Side-chain edits in a minibinder against barstar

The target is barstar, the barnase inhibitor, from Thauera: MSQAPQAPAAPPLQPHRIDLAGCTDKAELLARIARTLRFPDWFGHNWDALSDCLCDLSWLPADAYRLEFLHAEALRTAAPETLATLCEILDETGDFWRAEGVGFGHAFIPALPEAPAGAPR

The starting design is a 64-residue minibinder: DRFRRTLRFYRETVRSLVLAGDPDAPRVQRIYGLEKKALFQEYRRRTGRSRDGQEERARRAAAA

Backbone model:
């Protein structure tokens, strides 16, 4: 491969946008993430497999990663525990990549409502 | 962490091939993907850290 003449400038990140419009359950959520991030065909479509693939991403080499989840309203309404688990996995994935020296962040667009009562402020 | 080091080795190998534009990258990714899947499964089996296992148990309890 020839030397690439232009690497992307460090900022801005090239976010991966996962559209969750109309998404109401775990199976559809996982399918949309897998499609957007081009997970390999051995992806098992479960939480543990999601975490494994998010902590890999070797097929998407980058100096930092940013995932943007669009329109999670249907998922939040229909499956709030599923959304909560996704957020936990995303946070843990960020911690994993930080130990590797790589940025990994996420955002919801529009932003999710505030944390549940009792959560640390 | 031996688990992280092994995982890093597989990941960095595929990453290097992808960055180099090596035509074998997809094939190597598939082969190493199976190795990584087995590695993760063994790690979870040894440590008891499985979200899907915990979720399955909770679902069965709710259905009972």
């Amino acid at each position: 491969m020839s030397q690439a003449p232009q690497a992307p400038a460090a900022p801005p990140l090239q976010p991966h946008r996962i559209d969750l419009a109309g998404c109401t359950d775990k199976a559809e959520l996982l399918a949309r993430i897998a499609r957007t991030l081009r997970f390999p065909d051995w992806f098992g479509h479960n939480w543990d497999a999601l975490s494994d693939c998010l902590c890999d991403l070797s097929w998407l080499p980058a100096d930092a990663y940013r995932l943007e989840f669009l329109h999670a309203e249907a998922l939040r309404t229909a499956a709030p525990e599923t959304l909560a688990t996704l957020c936990e996995i995303l946070d843990e994935t960020g911690d994993f990549w930080r130990a590797e020296g790589v940025g990994f962040g996420h955002a919801f667009i529009p932003a999710l409502p505030e944390a549940p009562a009792g959560a640390p402020r | 962490d031996r688990f992280r080091r092994t995982l890093r080795f597989y990941r960095e190998t595929v990453r290097s091939l992808v960055l180099a534009g090596d035509p074998d990258a997809p094939r190597v990714q598939r082969i190493y993907g199976l190795e990584k899947k087995a590695l993760f499964q063994e790690y979870r089996r040894r440590t008891g850290r499985s979200r899907d296992g915990q979720e399955e148990r909770a679902r069965r309890a709710a259905a009972a």

All structures and outcomes described here are computational predictions, not experimental measurements.

The first mutant is L7I+R11A+L19G+E55Q. In the starting design, L7 rests on target F96 and L19 on P61, R11 lies against D56, S58 and W97 while pairing with E100, and E55 engages K26 and W47. The mutant ranks worse, leaving the start as the baseline. It cannot be placed reliably on the target, perhaps because it gives up salt bridges and nonpolar surface together.

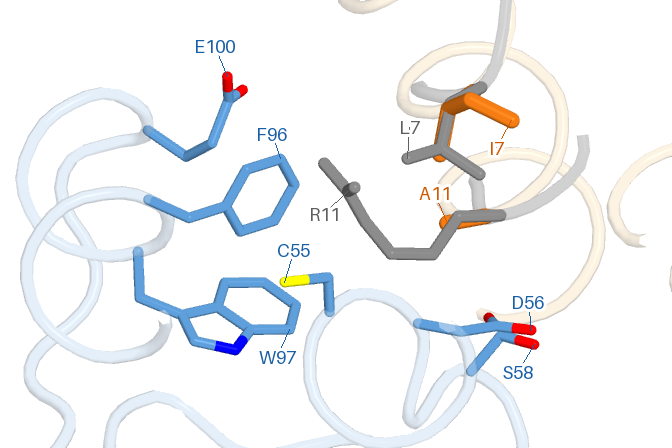
Binder edits R11A and L7I near target D56, F96, W97 and E100, with old side chains in gray, new ones in orange and target residues in blue. The close-ups each come from a single predicted structure, whose polar contacts are dashed; only those that persist from model to model count as bonds in the text.

Q29R+K37I+D52N+E55I alters Q29 and K37, which touch target W59 and W42, and the binder's acidic pair, D52 and E55. Both acids form salt bridges with target K26, and binder D52 also hydrogen-bonds to the backbone of W47 and D48. The predicted effect is negative. No dependable pose emerges, and neutralizing both partners of K26 is a plausible cause.

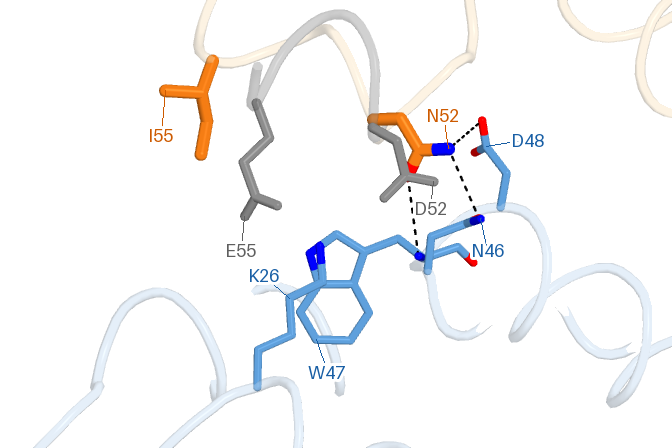
Binder edits D52N and E55I beside target K26, N46, W47 and D48.

R11K changes only the helix 1 arginine that reaches target D56, S58, W97 and E100. It outperforms the start in silico and becomes the baseline. Lysine gives up the E100 salt bridge, keeps the other neighbors and hydrogen-bonds to the backbone of target C55, which apparently compensates.

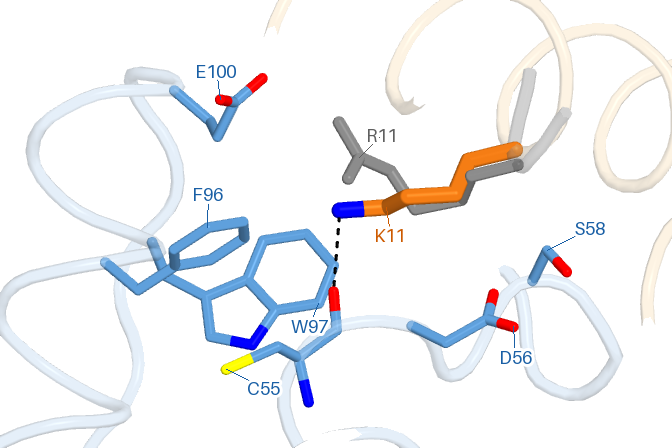
Binder edit R11K among target C55, D56, S58, W97 and E100.

K11R+K36M+K37A+R51M replaces that lysine along with K36, which bonds to target D56 and S58, and K37, which lies on W42. The binder's R51 contacts target W47 and I89 and pairs with E88 and E92. This mutant comes out ahead in the prediction and is carried forward. R11 regains E100, M36 stays against D56, A37 just grazes the target, and M51 lies along W47, E88 and I89. Since K11R undoes a favorable edit, the gain probably arises among the others, although it cannot be assigned to any one.

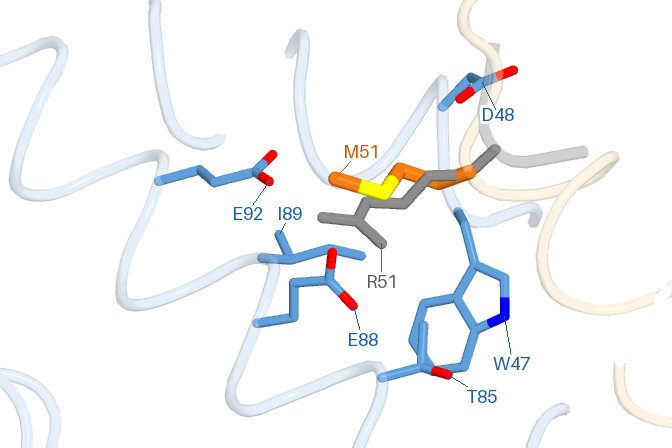
Binder edit R51M near target W47, E88, I89 and E92.

In R15V+R44K+S50N+Q54H, the outgoing R15 contacts target P61 and D63, R44 bridges target D48 and D52, S50 hydrogen-bonds to D48, and Q54 brushes E88. The mutant underperforms in silico. V15 touches S58 and P61, and H54 finds I89 and E92, but K44 pairs only with target D52 and N50 has no lasting partner. Binder D52 also loses its salt bridge to K26, so the new contacts seem not to repay a loosened hold around target D48.

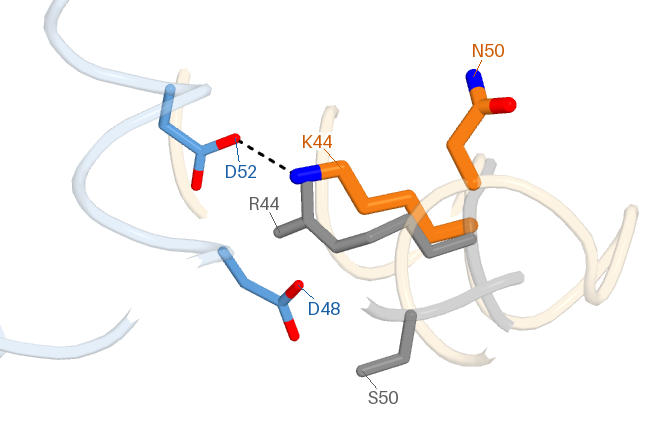
Binder edits R44K and S50N next to target D48 and D52.

R11K+V18K+R44Q+S50K changes R11 at target W97 and E100, V18 on P61, and again the D48 partners R44 and S50. It ranks far worse, and its position on the target is uncertain. R11K alone was favorable earlier, so suspicion falls on the disturbed bonds to D48 or on the charge placed against a nonpolar proline.

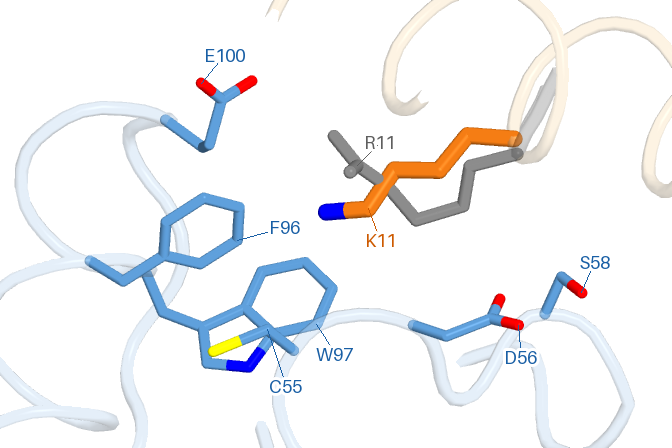
Binder edit R11K near target C55, D56, W97 and E100, with the mutant laid onto the earlier design's pose.

R2E+S16A+G53A involves residues with no persistent contact with the target. The predicted effect is positive, and all three edits enter the baseline. The new residues also stay clear of the target, while binder R15 gains a hydrogen bond to the backbone of A62. Alanine favors helices more than serine or glycine does, so a steadier fold is possible, but the contacts explain little.

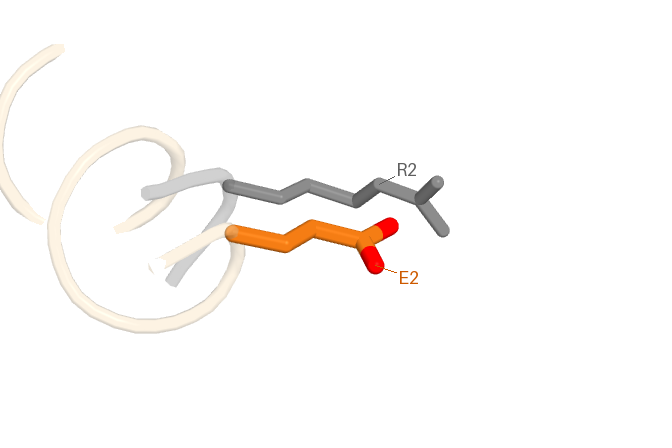
Binder edit R2E, with no target residue close enough to draw.

Y43E+M51R exchanges a tyrosine that has no stable target partner and the methionine lying along target W47, E88 and I89. The mutant ranks better and becomes the baseline. E43 makes no lasting contact, whereas R51 keeps W47 and I89 and restores salt bridges to E88 and E92. Arginine seems suited to a nonpolar patch with an acidic rim, though Y43E may contribute too.

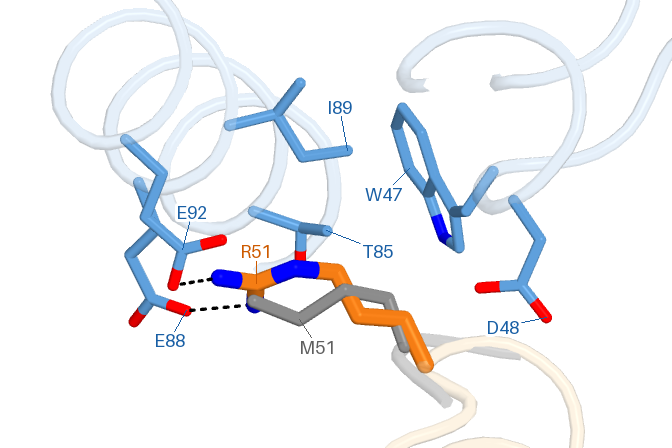
Binder edit M51R beside target W47, I89, E88 and E92.

R11S+R51K+D52Y replaces that arginine, R11 at target W97 and E100, and the binder aspartate that holds K26 and the W47 and D48 backbone. It comes out far behind in the prediction. S11 only skims D56 and S58, K51 disengages, and Y52 lies against W47, T85 and I89. The unedited E55 loses K26 and W47 as well, suggesting that helix 3 has slipped from its seat.

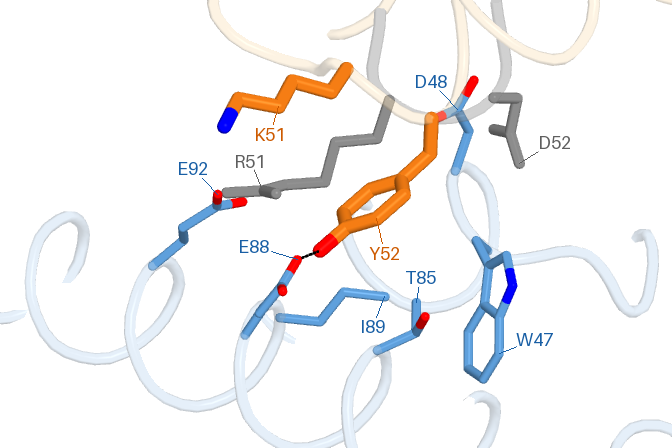
Binder edits D52Y and R51K near target W47, D48, T85 and I89, with the old binder laid onto the new pose.

S50T+E55D makes conservative changes to the serine bonded to target D48 and the glutamate bonded to K26 and W47. The result ranks worse than the baseline. T50 hardly reaches D48, and the shorter D55 keeps K26 but loses the hydrogen bond to W47. These sites appear to depend on geometry as well as chemical class.

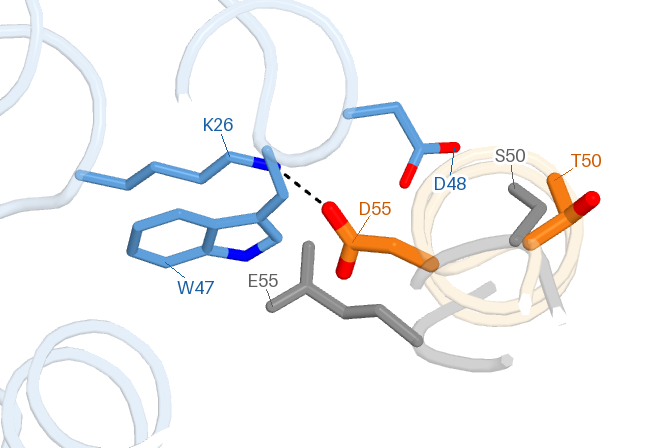
Binder edits E55D and S50T near target K26, W47 and D48.

Q29L+M36K+Q54R+A61R alters Q29 on target W59, M36 against D56, and two helix 3 residues without regular partners. The predicted effect is strongly negative. L29 keeps W59, K36 bonds to D56 and S58, R54 pairs with E88, and R61 remains free. However, binder L34 leaves W42, F40 leaves F96, and R11 no longer lies against E100. The added salt bridges may come at the expense of close packing.

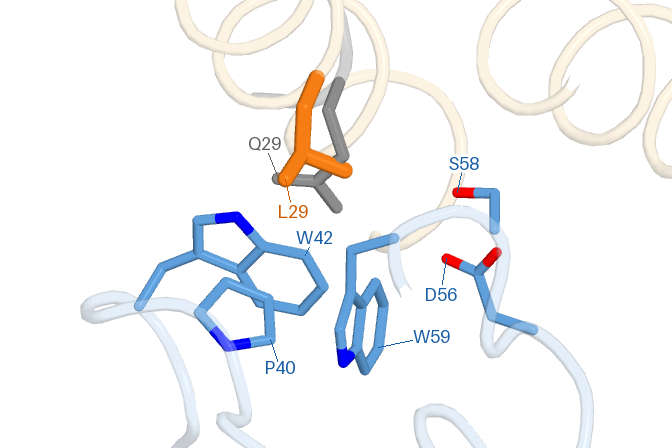
Binder edit Q29L near target W42, S58 and W59.

R11S+R30F+F40H removes R11 from target W97 and E100, R30 from a salt bridge with D41, and F40 from target C55, D52 and F96. The mutant ranks about level, and the baseline is retained. S11 hydrogen-bonds to D56, H40 hydrogen-bonds to target D52, and F30 brushes W42. The new polar bonds may offset the losses, and position 11 evidently need not be positive in this setting.

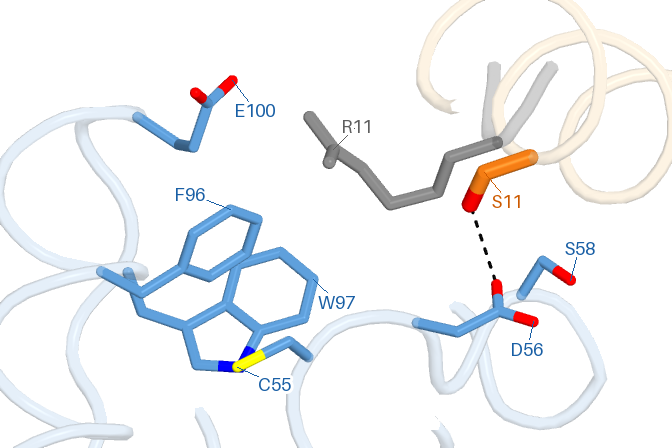
Binder edit R11S near target D56, S58, W97 and E100.

R11E, on its own, reverses the charge of the residue at target W97 and E100. It underperforms by a wide margin in silico. E11 sits close to the like-charged target D56, and binder R15, F40 and D52 lose contacts with A62, F96 and D48, respectively. Because lysine and serine can be accommodated here, repulsion is a likelier explanation than the loss of arginine itself.

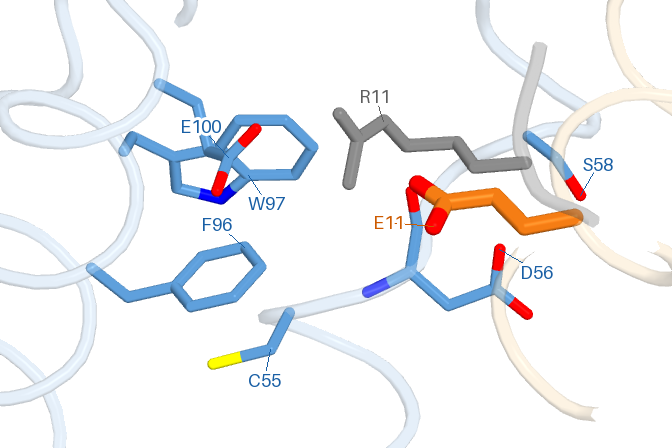
Binder edit R11E near target D56, W97 and E100.

R11K+R15T+L19W+S50R changes R11 again, together with R15 and L19 on target P61 and S50 at D48. R15 also bonds to the A62 backbone. This combination ranks far worse. K11 finds the C55 backbone as before, and T15 and W19 still touch P61, but the A62 bond is gone and R50 makes only glancing contact with D48. Those lost hydrogen bonds may matter, as may the bulk of tryptophan.

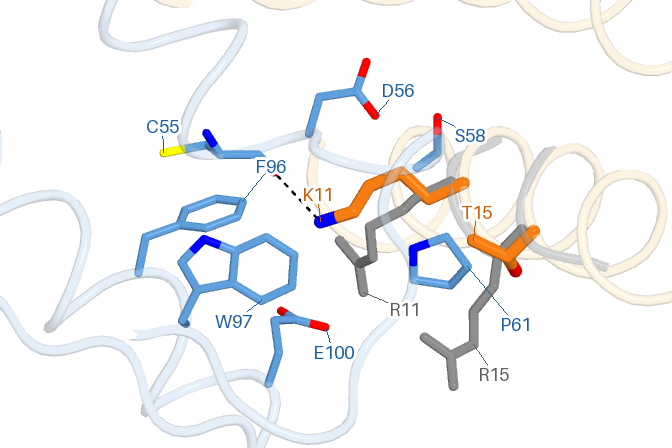
Binder edits R11K and R15T near target C55, D56, P61 and W97.

R8K+F40V+D52W affects R8, paired with target E100, F40, resting on target C55, D52 and F96, and the binder aspartate at K26, W47 and D48. The prediction puts it far behind. K8 preserves its salt bridge, but V40 reaches only target D52, and W52 merely leans on D48 while binder R51 loses W47. Tryptophan probably cannot replace the short acid's combination of salt bridge and backbone hydrogen bonds.

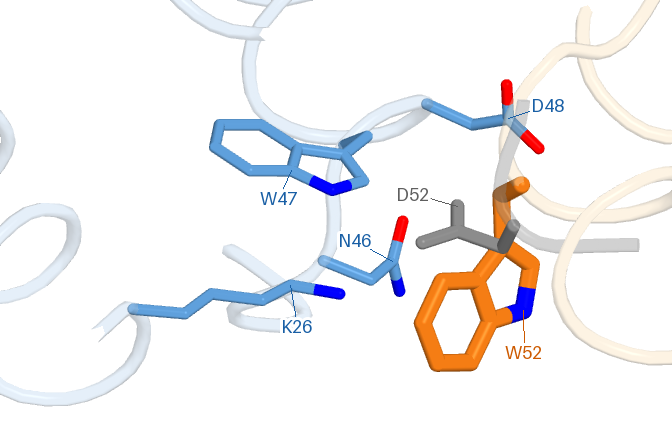
Binder edit D52W beside target K26, N46, W47 and D48.

R4E+R51N+E55Y replaces R4, which contacts target F96 and E100, R51 at W47, I89, E88 and E92, and E55 at K26 and W47. The mutant ranks far worse and yields no trustworthy complex. Each edit removes a complementary charge, and R4E would also bring an acid near E100, so the causes cannot be separated.

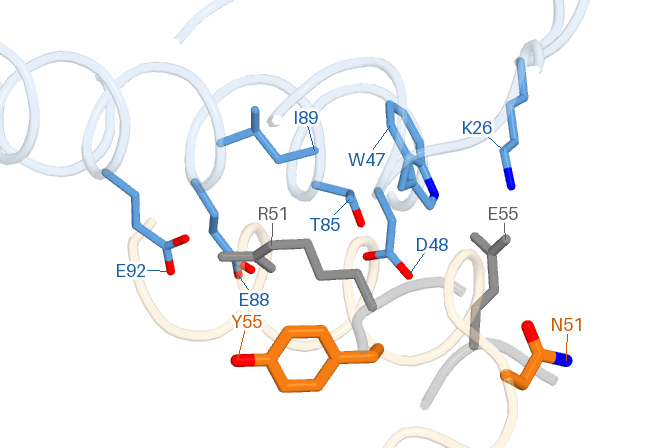
Binder edits R51N and E55Y near target K26, W47, E88 and E92, with the mutant laid onto the earlier design's pose.

The best design is therefore the baseline established by Y43E+M51R, which ranks far better than the start and has a confidently predicted interface. With positions 11 and 51 back at arginine, its net changes are R2E+S16A+K36M+K37A+Y43E+G53A, giving this sequence: DEFRRTLRFYRETVRALVLAGDPDAPRVQRIYGLEMAALFQEERRRTGRSRDAQEERARRAAAA

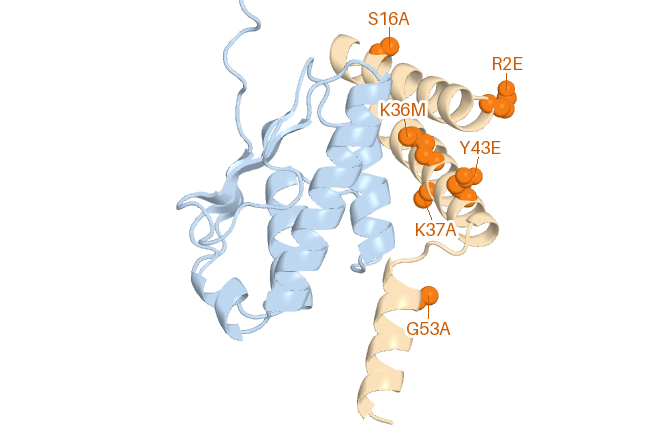
The final complex, with the target in pale blue, the binder in pale orange and side chains that differ from the start as orange spheres.

The predictions favor a binder that meets this largely acidic surface with well-placed arginines: R4, R8 and R11 at target E100, R44 at target D48 and D52, and R51 across W47 and I89 to E88 and E92. Binder position 11 also accepts lysine or, in one combination, serine, but disfavors glutamate. Near target K26 and W47 the preference reverses, toward aspartate at binder position 52 and glutamate at 55, with serine at 50 bonding to D48. Every mutant altering one of these three comes out behind, although always with other edits present.

Nonpolar contacts complete the modelled interface, with binder L7 and F40 on target F96, V18 and L19 on P61, and L34 on W42. Methionine at 36 and alanine at 37 are compatible with the best ranking, and helix-favoring residues outside the interface may help. The predictions argue against an acid facing target D56, aromatic residues at binder position 52, and extra salt bridges gained at the cost of existing packing.